# Changing an antibody against ribosomal protein uS8, step by step

The target is small ribosomal subunit protein uS8 from *Buchnera aphidicola* subsp. *Cinara cedri*.

Target sequence: MSMQDPIADMITCIRNGQFSNKIFVIVPFSRLKENIVKVLKFEGYIINYKIKKNNNKVLKIFLKYFNGKSVIENIKRISRPSLRRYCNKRNLPIVMNNLGIAIISTSRGVMTDRIAREKGLGGEIICYVD

Starting antibody Fv, numbered sequentially along each chain: VH: QVQLVQSGAELKKPGSSVKVSCKASGYTFTDDEMNWVKQAPGQGLEWIGRIIPSYGNTHYNQDFKDKATLTVDKSTNTAYMELSSLRSEDTAVYYCARLTMTDKMDWGQGTLVTVSS VL: DIQMTQSPSTLSASVGDRVTITCKASENVYDSLSWYQQKPGKAPKLLIYGADKLDTGVPSRFSGSGSGTDFTLTISSLQPDDFATYYCGQDWDQDFTFGQGTKVEVK

Predicted structure:
Amino acid sequence: MSMQDPIADMITCIRNGQFSNKIFVIVPFSRLKENIVKVLKFEGYIINYKIKKNNNKVLKIFLKYFNGKSVIENIKRISRPSLRRYCNKRNLPIVMNNLGIAIISTSRGVMTDRIAREKGLGGEIICYVD
Amino acid sequence: QVQLVQSGAELKKPGSSVKVSCKASGYTFTDDEMNWVKQAPGQGLEWIGRIIPSYGNTHYNQDFKDKATLTVDKSTNTAYMELSSLRSEDTAVYYCARLTMTDKMDWGQGTLVTVSS
Amino acid sequence: DIQMTQSPSTLSASVGDRVTITCKASENVYDSLSWYQQKPGKAPKLLIYGADKLDTGVPSRFSGSGSGTDFTLTISSLQPDDFATYYCGQDWDQDFTFGQGTKVEVK
């Protein structure tokens, strides 16, 4: 597959880091990645993230565990460059009967399915997290 | 306004233990790191370890992993450091220090622990 | 462990002098470098975080620069209140480490 997906790369890095019980993972910076990890932090799926720079910028993402198990059980890329996935306000996804979240890119920013529903917004479905 | 207020000075005999408290106010005692730092008389700063209060996760400087134990009580917003098997080399001022998401650090006032026979 | 080496260990200066203190990390710490001021009997006080950002209330005569492994704290015109010991510290990896300190004293 020749099409690049930096968001899928970040999601894979998080998943692999959790499997290896890493304290943090490092990914190349982008505003979209920052907005996604900001949602992950506010929803309690990661401890923290920090932006660090030298010649380039990176995101340092601090992974979260409870009783030896990762707090993120599953994180799945939904919309891809080869096949974009969208929803409107009426068909916003429900993940694991509201036990998880969908991260949605809307005209008003990156947010959860619950916040998008509250604001009456649709958008591109970035990923599911549970 | 963030404040870290530590317990008072301690005079201890060799072989005993001490538990230093650090009570936090003015911020959410959950996601930031609580760090502990040793400063022996006339010497520089030496990091002991950290605890993340919301989950109790700890990481220690290798030199202190058999000496220090870090805990928290979330109901009182208080972090604790226990030093075991005290020796004269453990005589120092001990600081708690909060490291924020934006890399700022807030320091407690310090607690003098004196170990003497 | 990332080792932090400060230079010089002690310096004598007069009010009005430009003072430069350096800090070298044994490996890349990006901009995860802070500078602290400590006066006798007092807790350290944050001056600079993120290598070059002034903490709230710190006078503009203080500045920080550098990234990666080589960092500098500069006091553009030393004031009487600035005679103190200065430390750098890194928080890039899991272990927080400090430089050994630089004492700035009256010439």
């Amino acid at each position: 597959m020749s099409m690049q997906d930096p968001i899928a790369d970040m999601i894979t890095c998080i998943r692999n880091g959790q499997f290896s019980n890493k304290i943090f993972v490092i990914v190349p910076f982008s505003r979209l990645k920052e907005n996604i990890v900001k949602v992950l932090k506010f929803e309690g799926y990661i401890i923290n993230y920090k932006i660090k720079k030298n010649n380039n910028k990176v995101l340092k993402i601090f992974l979260k565990y409870f009783n030896g198990k990762s707090v993120i059980e599953n994180i799945k890329r939904i919309s891809r460059p080869s096949l974009r996935r969208y929803c409107n306000k009426r068909n916003l996804p429900i993940v694991m009967n509201n036990l998880g979240i969908a991260i949605i890119s809307t005209s008003r920013g990156v947010m959860t399915d619950r916040i998008a529903r509250e604001k009456g917004l649709g958008g591109e479905i970035i990923c599911y997290v549970d | 306004q963030v404040q870290l207020v530590q317990s008072g000075a301690e005079l201890k005999k060799p072989g005993s233990s001490v538990k230093v408290s650090c009570k936090a106010s003015g911020y959410t005692f959950t996601d930031d790191e609580m760090n502990w730092v040793k400063q022996a008389p006339g010497q520089g700063l030496e990091w002991i370890g950290r605890i993340i209060p919301s989950y109790g996760n700890t990481h220690y400087n290798q030199d202190f992993k058999d000496k220090a134990t870090l805990t928290v009580d979330k109901s009182t917003n208080t972090a604790y450091m226990e030093l075991s098997s005290l020796r004269s080399e453990d005589t120092a001022v001990y600081y708690c220090a909060r490291l924020t998401m934006t890399d700022k650090m807030d320091w407690g006032q310090g607690t003098l622990v004196t170990v003497s026979s | 462990d990332i080792q932090m080496t400060q230079s010089p260990s002690t310096l004598s200066a007069s009010v009005g002098d430009r003072v430069t203190i350096t800090c070298k990390a044994s490996e890349n710490v990006y901009d995860s470098l802070s500078w602290y001021q400590q006066k006798p009997g007092k807790a350290p006080k944050l001056l600079i975080y993120g290598a070059d950002k002034l903490d709230t209330g710190v006078p503009s005569r203080f500045s920080g620069s550098g990234s990666g492994t080589d960092f500098t704290l500069t006091i553009s015109s030393l004031q009487p209140d600035d005679f103190a010991t200065y430390y750098c510290g890194q928080d890039w990896d899991q272990d927080f480490t400090f430089g050994q300190g630089t004492k700035v004293e009256v010439k």

Every structure here is a computed model, and every effect on binding is predicted from those models rather than measured.

## Step 1: VL p.Tyr30Glu

With VL p.Tyr30Glu, predicted binding is far weaker. In the starting design, this CDR-L1 tyrosine rests against target Lys52, Lys53, Asn54 and Val58. Glutamate might seem suited to those lysines, but the variant has no reliable docked position, suggesting that charge cannot replace the ring.

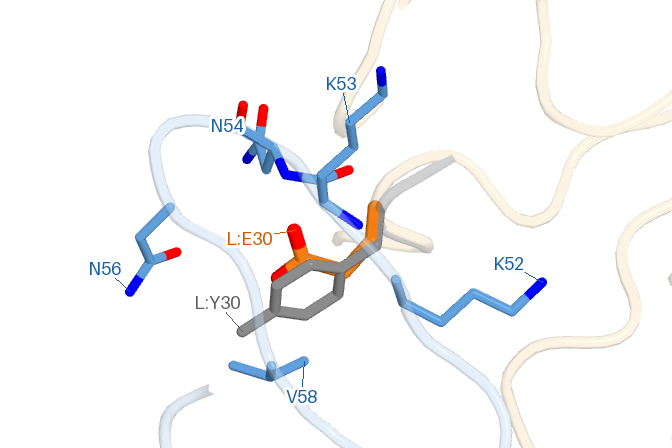
VL p.Tyr30Glu overlaid on the earlier pose, with the old side chain gray, the new one orange, and target residues including Lys52 and Val58 blue. Only one of the repeated predictions is pictured each time, with dashes for its possible hydrogen bonds; some don't hold up in repeat predictions, and the text doesn't count them.

## Step 2: VH p.Arg50Asp + VL p.Tyr30Phe

Pairing VH p.Arg50Asp + VL p.Tyr30Phe leaves predicted binding about the same. VL Phe30 keeps the tyrosine's contacts, so the hydroxyl looks dispensable. In CDR-H2, Arg50 only grazes target Ile23, and aspartate finds no lasting partner. The starting design remains the current lead.

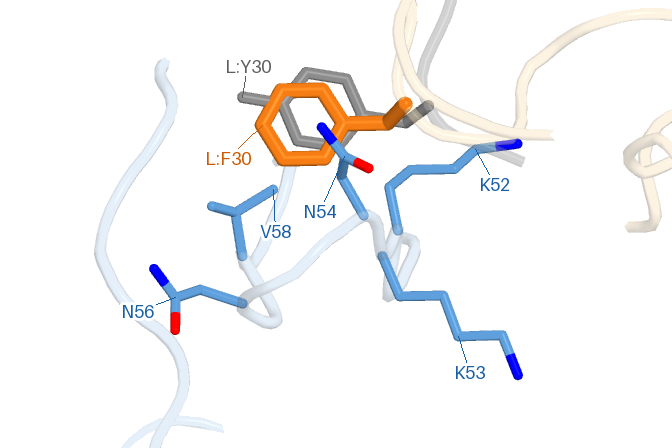
VL p.Tyr30Phe beside target Lys52, Lys53, Asn54 and Val58.

## Step 3: VL p.Asp31Phe + VL p.Asp91Gln

Predicted binding is much weaker after VL p.Asp31Phe + VL p.Asp91Gln. Asp31 in CDR-L1 hydrogen-bonds to the backbone of target Lys53 through both its backbone and side chain, while Asp91 in CDR-L3 brushes target Lys50 and Lys60. No convincing complex emerges, and either change could be responsible.

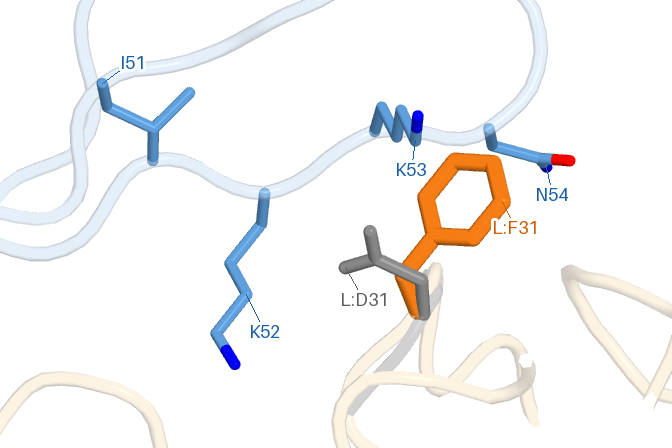
VL p.Asp31Phe overlaid on the earlier pose near target Lys52 and Lys53.

## Step 4: VH p.Tyr55Phe + VH p.Asp103Leu

VH p.Tyr55Phe + VH p.Asp103Leu makes predicted binding far weaker. The pair removes the CDR-H2 hydroxyl that bonds to target Lys64 and the CDR-H3 charge that forms salt bridges with target Lys50 and Lys52. Docking becomes uncertain, and this step alone cannot separate the two losses.

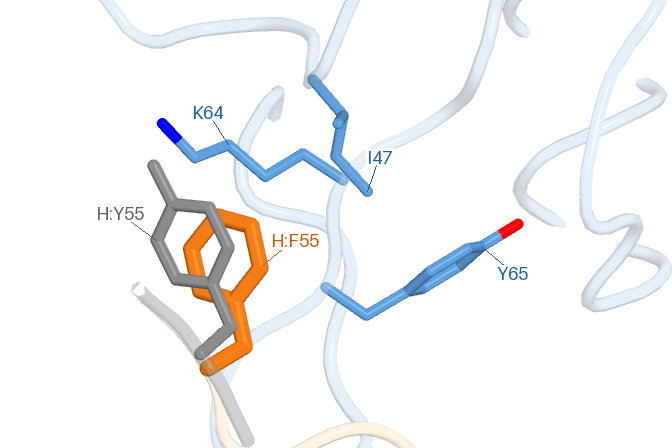
VH p.Tyr55Phe overlaid on the earlier pose beside target Ile47, Lys64 and Tyr65.

## Step 5: VL p.Trp92Val + VL p.Gln94Phe

Much weaker predicted binding follows VL p.Trp92Val + VL p.Gln94Phe. In CDR-L3, Trp92 covers target Ile26, Lys52 and Val58, while Gln94 leans on target Phe24. The variant cannot be placed reliably. Valine may be too small for that patch, though the added phenylalanine could also interfere.

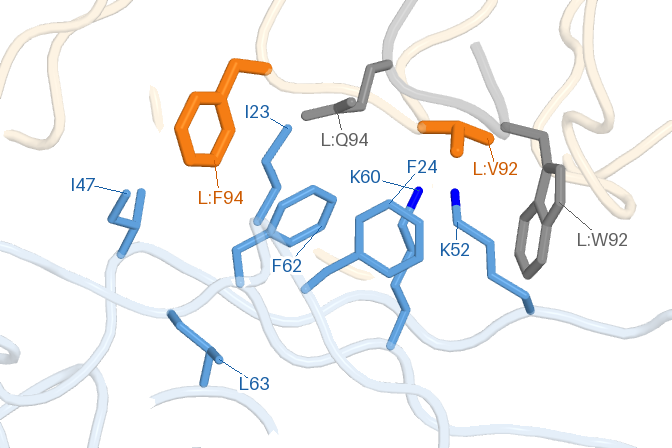
VL p.Trp92Val + VL p.Gln94Phe with target residues including Phe24, Lys52 and Lys60.

## Step 6: VL p.Asp91Trp

VL p.Asp91Trp gives weaker predicted binding. The new residue's backbone gains a hydrogen bond to target Lys60, so the contacts do not explain the decline. Losing a negative charge near target Lys50 and Lys60 is one possible cost.

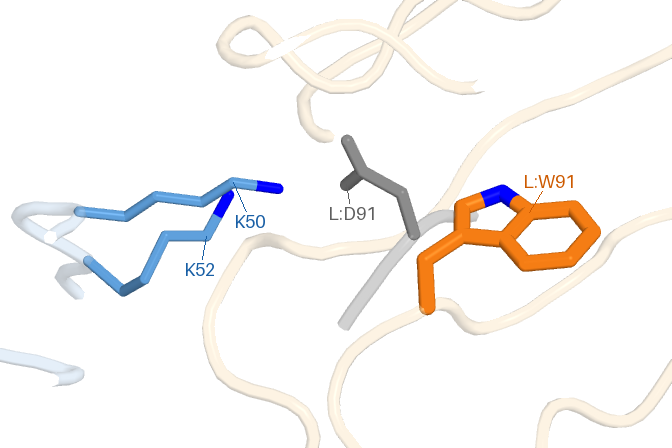
VL p.Asp91Trp near target Lys50 and Lys52.

## Step 7: VL p.Asp31Arg

With VL p.Asp31Arg, predicted binding becomes far weaker. The aspartate's hold on target Lys53 gives way to an uncertain arrangement. A long, positive side chain is plausibly a poor neighbor for target Lys52 and Lys53.

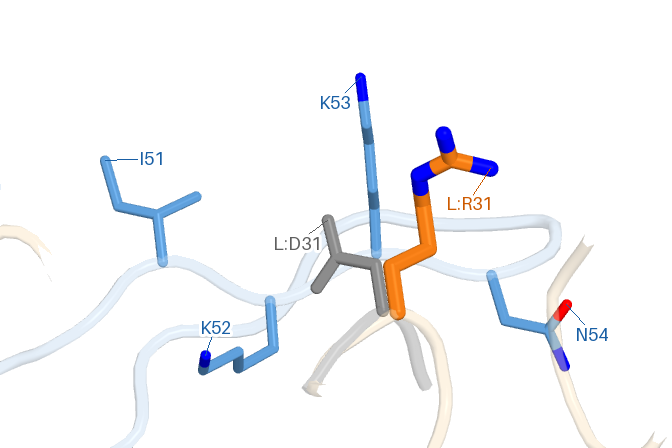
VL p.Asp31Arg overlaid on the earlier pose near target Lys52 and Lys53.

## Step 8: VL p.Asp31Ser

Predicted binding is also much weaker with VL p.Asp31Ser. Serine is small and neutral, yet it yields no dependable complex, so bulk and repulsion cannot be the whole story. Aspartate's own charge and its reach toward the target Lys53 backbone probably matter.

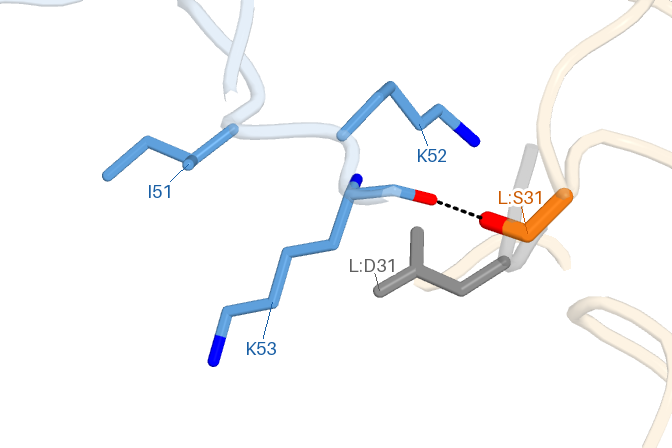
VL p.Asp31Ser beside target Ile51, Lys52 and Lys53.

## Step 9: VH p.Tyr55Phe

On its own, VH p.Tyr55Phe makes predicted binding stronger, and this variant becomes the current lead. The hydrogen bond to target Lys64 disappears, but the ring still lies against target Ile47 and Lys64 and now meets Tyr65. Nonpolar contact seems more valuable here than the hydroxyl. This also points to VH p.Asp103Leu as the damaging change in step 4.

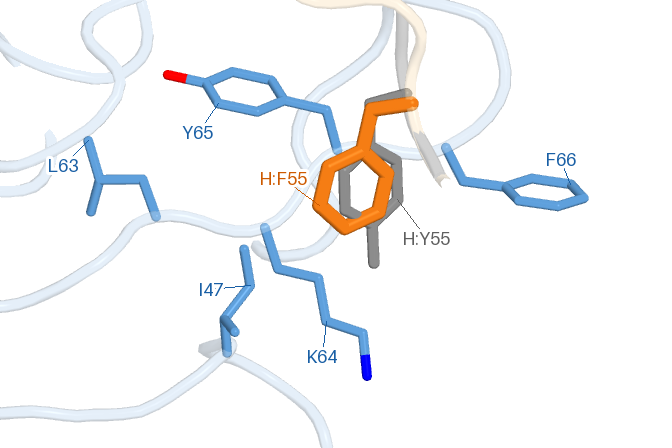
VH p.Tyr55Phe near target Ile47, Lys64 and Tyr65, with the old binder overlaid on the new pose.

## Step 10: VL p.Ser32Thr

VL p.Ser32Thr leaves predicted binding far weaker than the current lead's. Ser32 in CDR-L1 hydrogen-bonds to target Lys52. Threonine keeps a hydroxyl, yet the variant has no clear docked position, perhaps because the extra methyl crowds the site or turns the hydroxyl away.

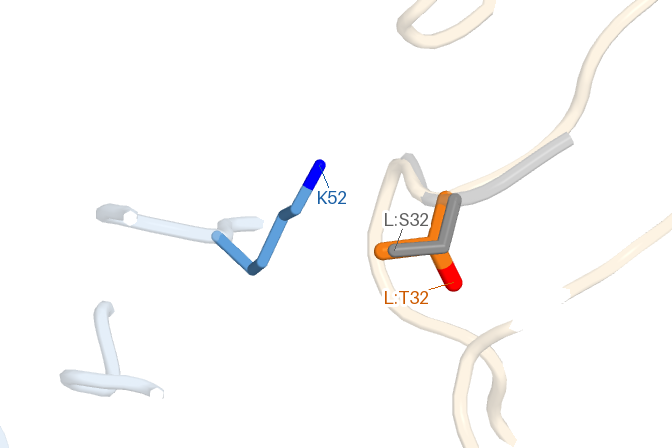
VL p.Ser32Thr beside target Lys52.

## Step 11: VH p.Arg50Val + VH p.Asn57Leu

Predicted binding is stronger with VH p.Arg50Val + VH p.Asn57Leu, and both join the current lead. In CDR-H2, Asn57 only skims target Tyr65, whereas leucine settles against target Asn21, Ile23 and Tyr65. VH Val50, like arginine, hardly reaches target Ile23. Leucine's contacts offer one explanation, but shedding a positive charge near a lysine-rich surface may also help.

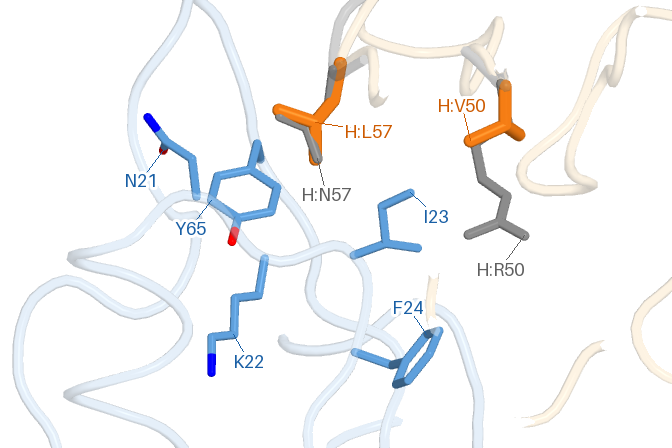
VH p.Arg50Val + VH p.Asn57Leu near target Asn21, Ile23 and Tyr65.

## Step 12: VH p.Thr100Val + VL p.Asp31Asn

VH p.Thr100Val + VL p.Asp31Asn produces much weaker predicted binding. Either residue at VH position 100, in CDR-H3, merely brushes target Lys50. VL Asn31 loses the hydrogen bonds to target Lys53, and VL Ser67 loses its bond to target Asn54. VH Met101 trades contact with target Asn48 for a backbone bond to Lys50. Earlier steps make the lost aspartate the likelier cause, although it is not isolated here.

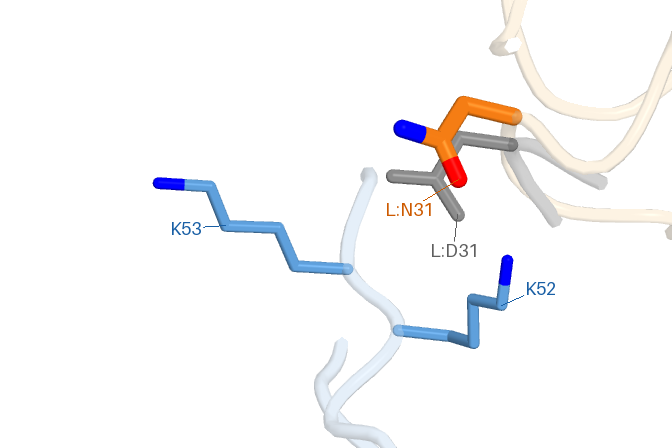
VL p.Asp31Asn beside target Lys52 and Lys53.

## Step 13: VH p.Val50Leu + VH p.Asp103Ser

After VH p.Val50Leu + VH p.Asp103Ser, predicted binding is far weaker. Serine cannot form the salt bridges to target Lys50 and Lys52, and the modelled complex becomes unreliable. That echoes step 4, though the larger leucine near target Ile23 may contribute.

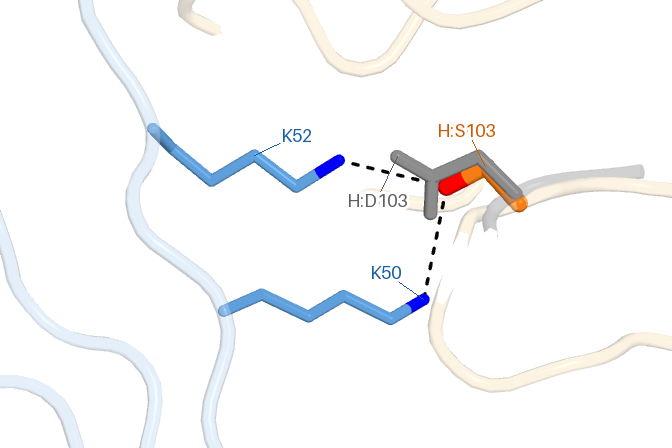
VH p.Asp103Ser with target Lys50 and Lys52.

## Step 14: VL p.Tyr30Ala

VL p.Tyr30Ala results in weaker predicted binding. Of the ring's partners, alanine keeps only target Asn54, and VL Ser32 and Ser67 lose their hydrogen bonds to the target. VL Asp31 gains a salt bridge to target Lys52, and VL Gln94 a bond to the target Phe24 backbone, but these apparently do not compensate.

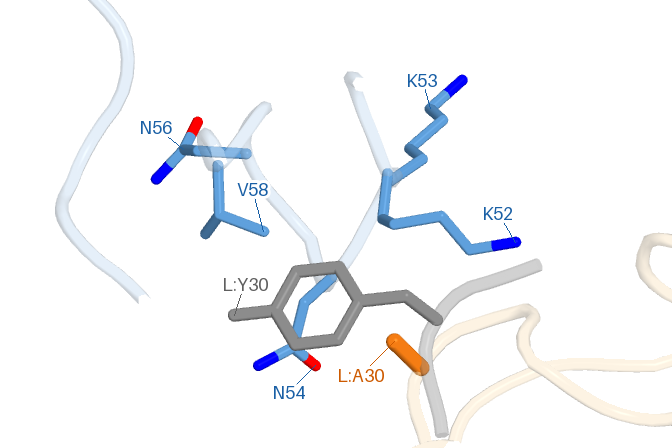
VL p.Tyr30Ala beside target Lys52, Lys53, Asn54 and Val58.

## Step 15: VH p.Met101Phe + VL p.Trp92Phe

Stronger predicted binding comes with VH p.Met101Phe + VL p.Trp92Phe, and the current lead takes on both. In CDR-H3, Phe101 retains methionine's contacts with target Asn48, Lys50 and Phe62 and adds Ile47. VL Phe92 covers the same patch as tryptophan and keeps its backbone bond to target Lys60.

Nearby, VL Tyr30 reaches target Asn56, and VL Gln94 swaps contact with target Ile23 for a bond to the Phe24 backbone. Both new rings appear to fit, but neither can be credited alone.

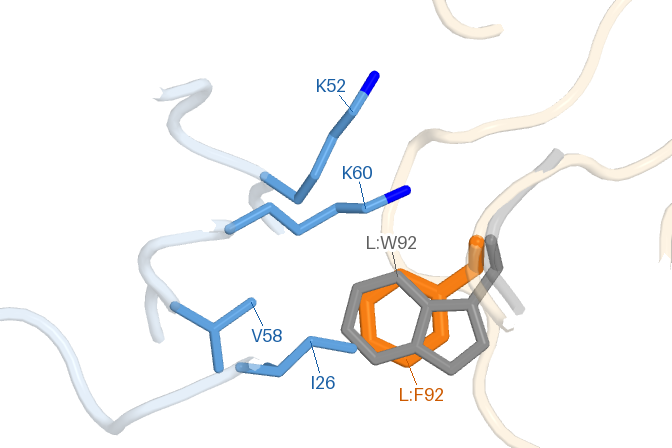
VL p.Trp92Phe with target Ile26, Lys52, Val58 and Lys60.

## Step 16: VH p.Thr100Gly

Predicted binding is essentially unchanged by VH p.Thr100Gly, so the current lead keeps threonine. Both residues make only glancing contact with target Lys50, suggesting that this side chain adds little.

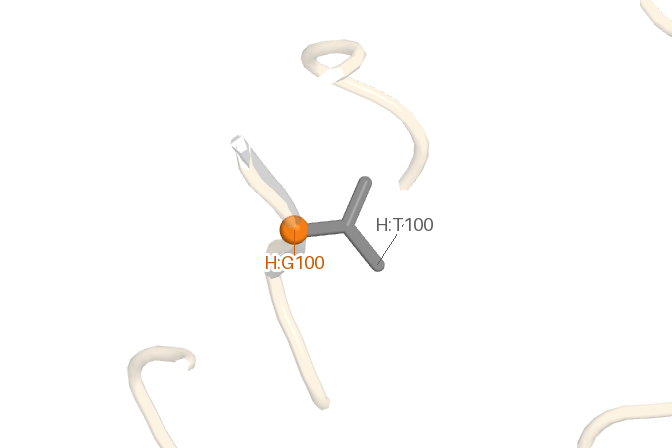
VH p.Thr100Gly, with no target residue close enough to draw.

## The resulting design

The best design comes from step 15 and carries VH p.Arg50Val + VH p.Tyr55Phe + VH p.Asn57Leu + VH p.Met101Phe + VL p.Trp92Phe. Its predicted binding is far stronger than the starting design's, and its interface is modelled with confidence.

Final sequence: VH: QVQLVQSGAELKKPGSSVKVSCKASGYTFTDDEMNWVKQAPGQGLEWIGVIIPSFGLTHYNQDFKDKATLTVDKSTNTAYMELSSLRSEDTAVYYCARLTFTDKMDWGQGTLVTVSS VL: DIQMTQSPSTLSASVGDRVTITCKASENVYDSLSWYQQKPGKAPKLLIYGADKLDTGVPSRFSGSGSGTDFTLTISSLQPDDFATYYCGQDFDQDFTFGQGTKVEVK

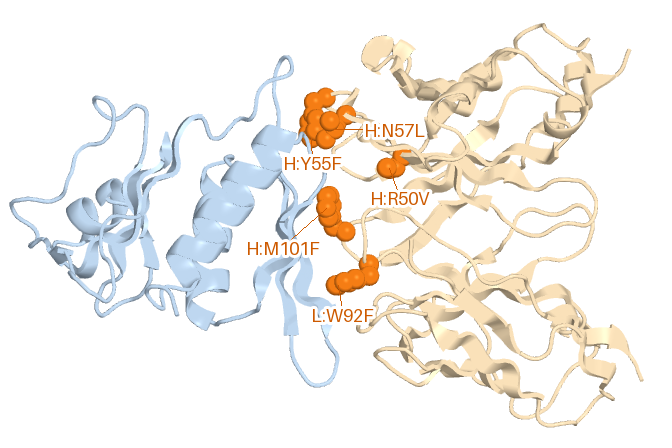
The final complex, with the target pale blue, the binder pale orange and the changed side chains as orange spheres.

## What this target wants from a binder

The predictions favor hydrophobic side chains on the VH side: Phe55 and Leu57 around target Ile23, Ile47 and Tyr65, and Phe101 against target Ile47 and Phe62. Only Phe55 shows its benefit as a lone change. In VL, they favor aromatic rings at positions 30 and 92, against target Lys52 and Val58.

The target's lysine-rich stretch appears to need precise polar partners: VH Asp103 for Lys50 and Lys52, VL Asp31 for the Lys53 backbone, and VL Ser32 for Lys52. VH positions 50 and 100 look more tolerant.

The predictions argue against removing the aspartates at VH 103, VL 31 or VL 91, replacing the rings at VL 30 and 92 with small or charged residues, or adding even a methyl to VL Ser32.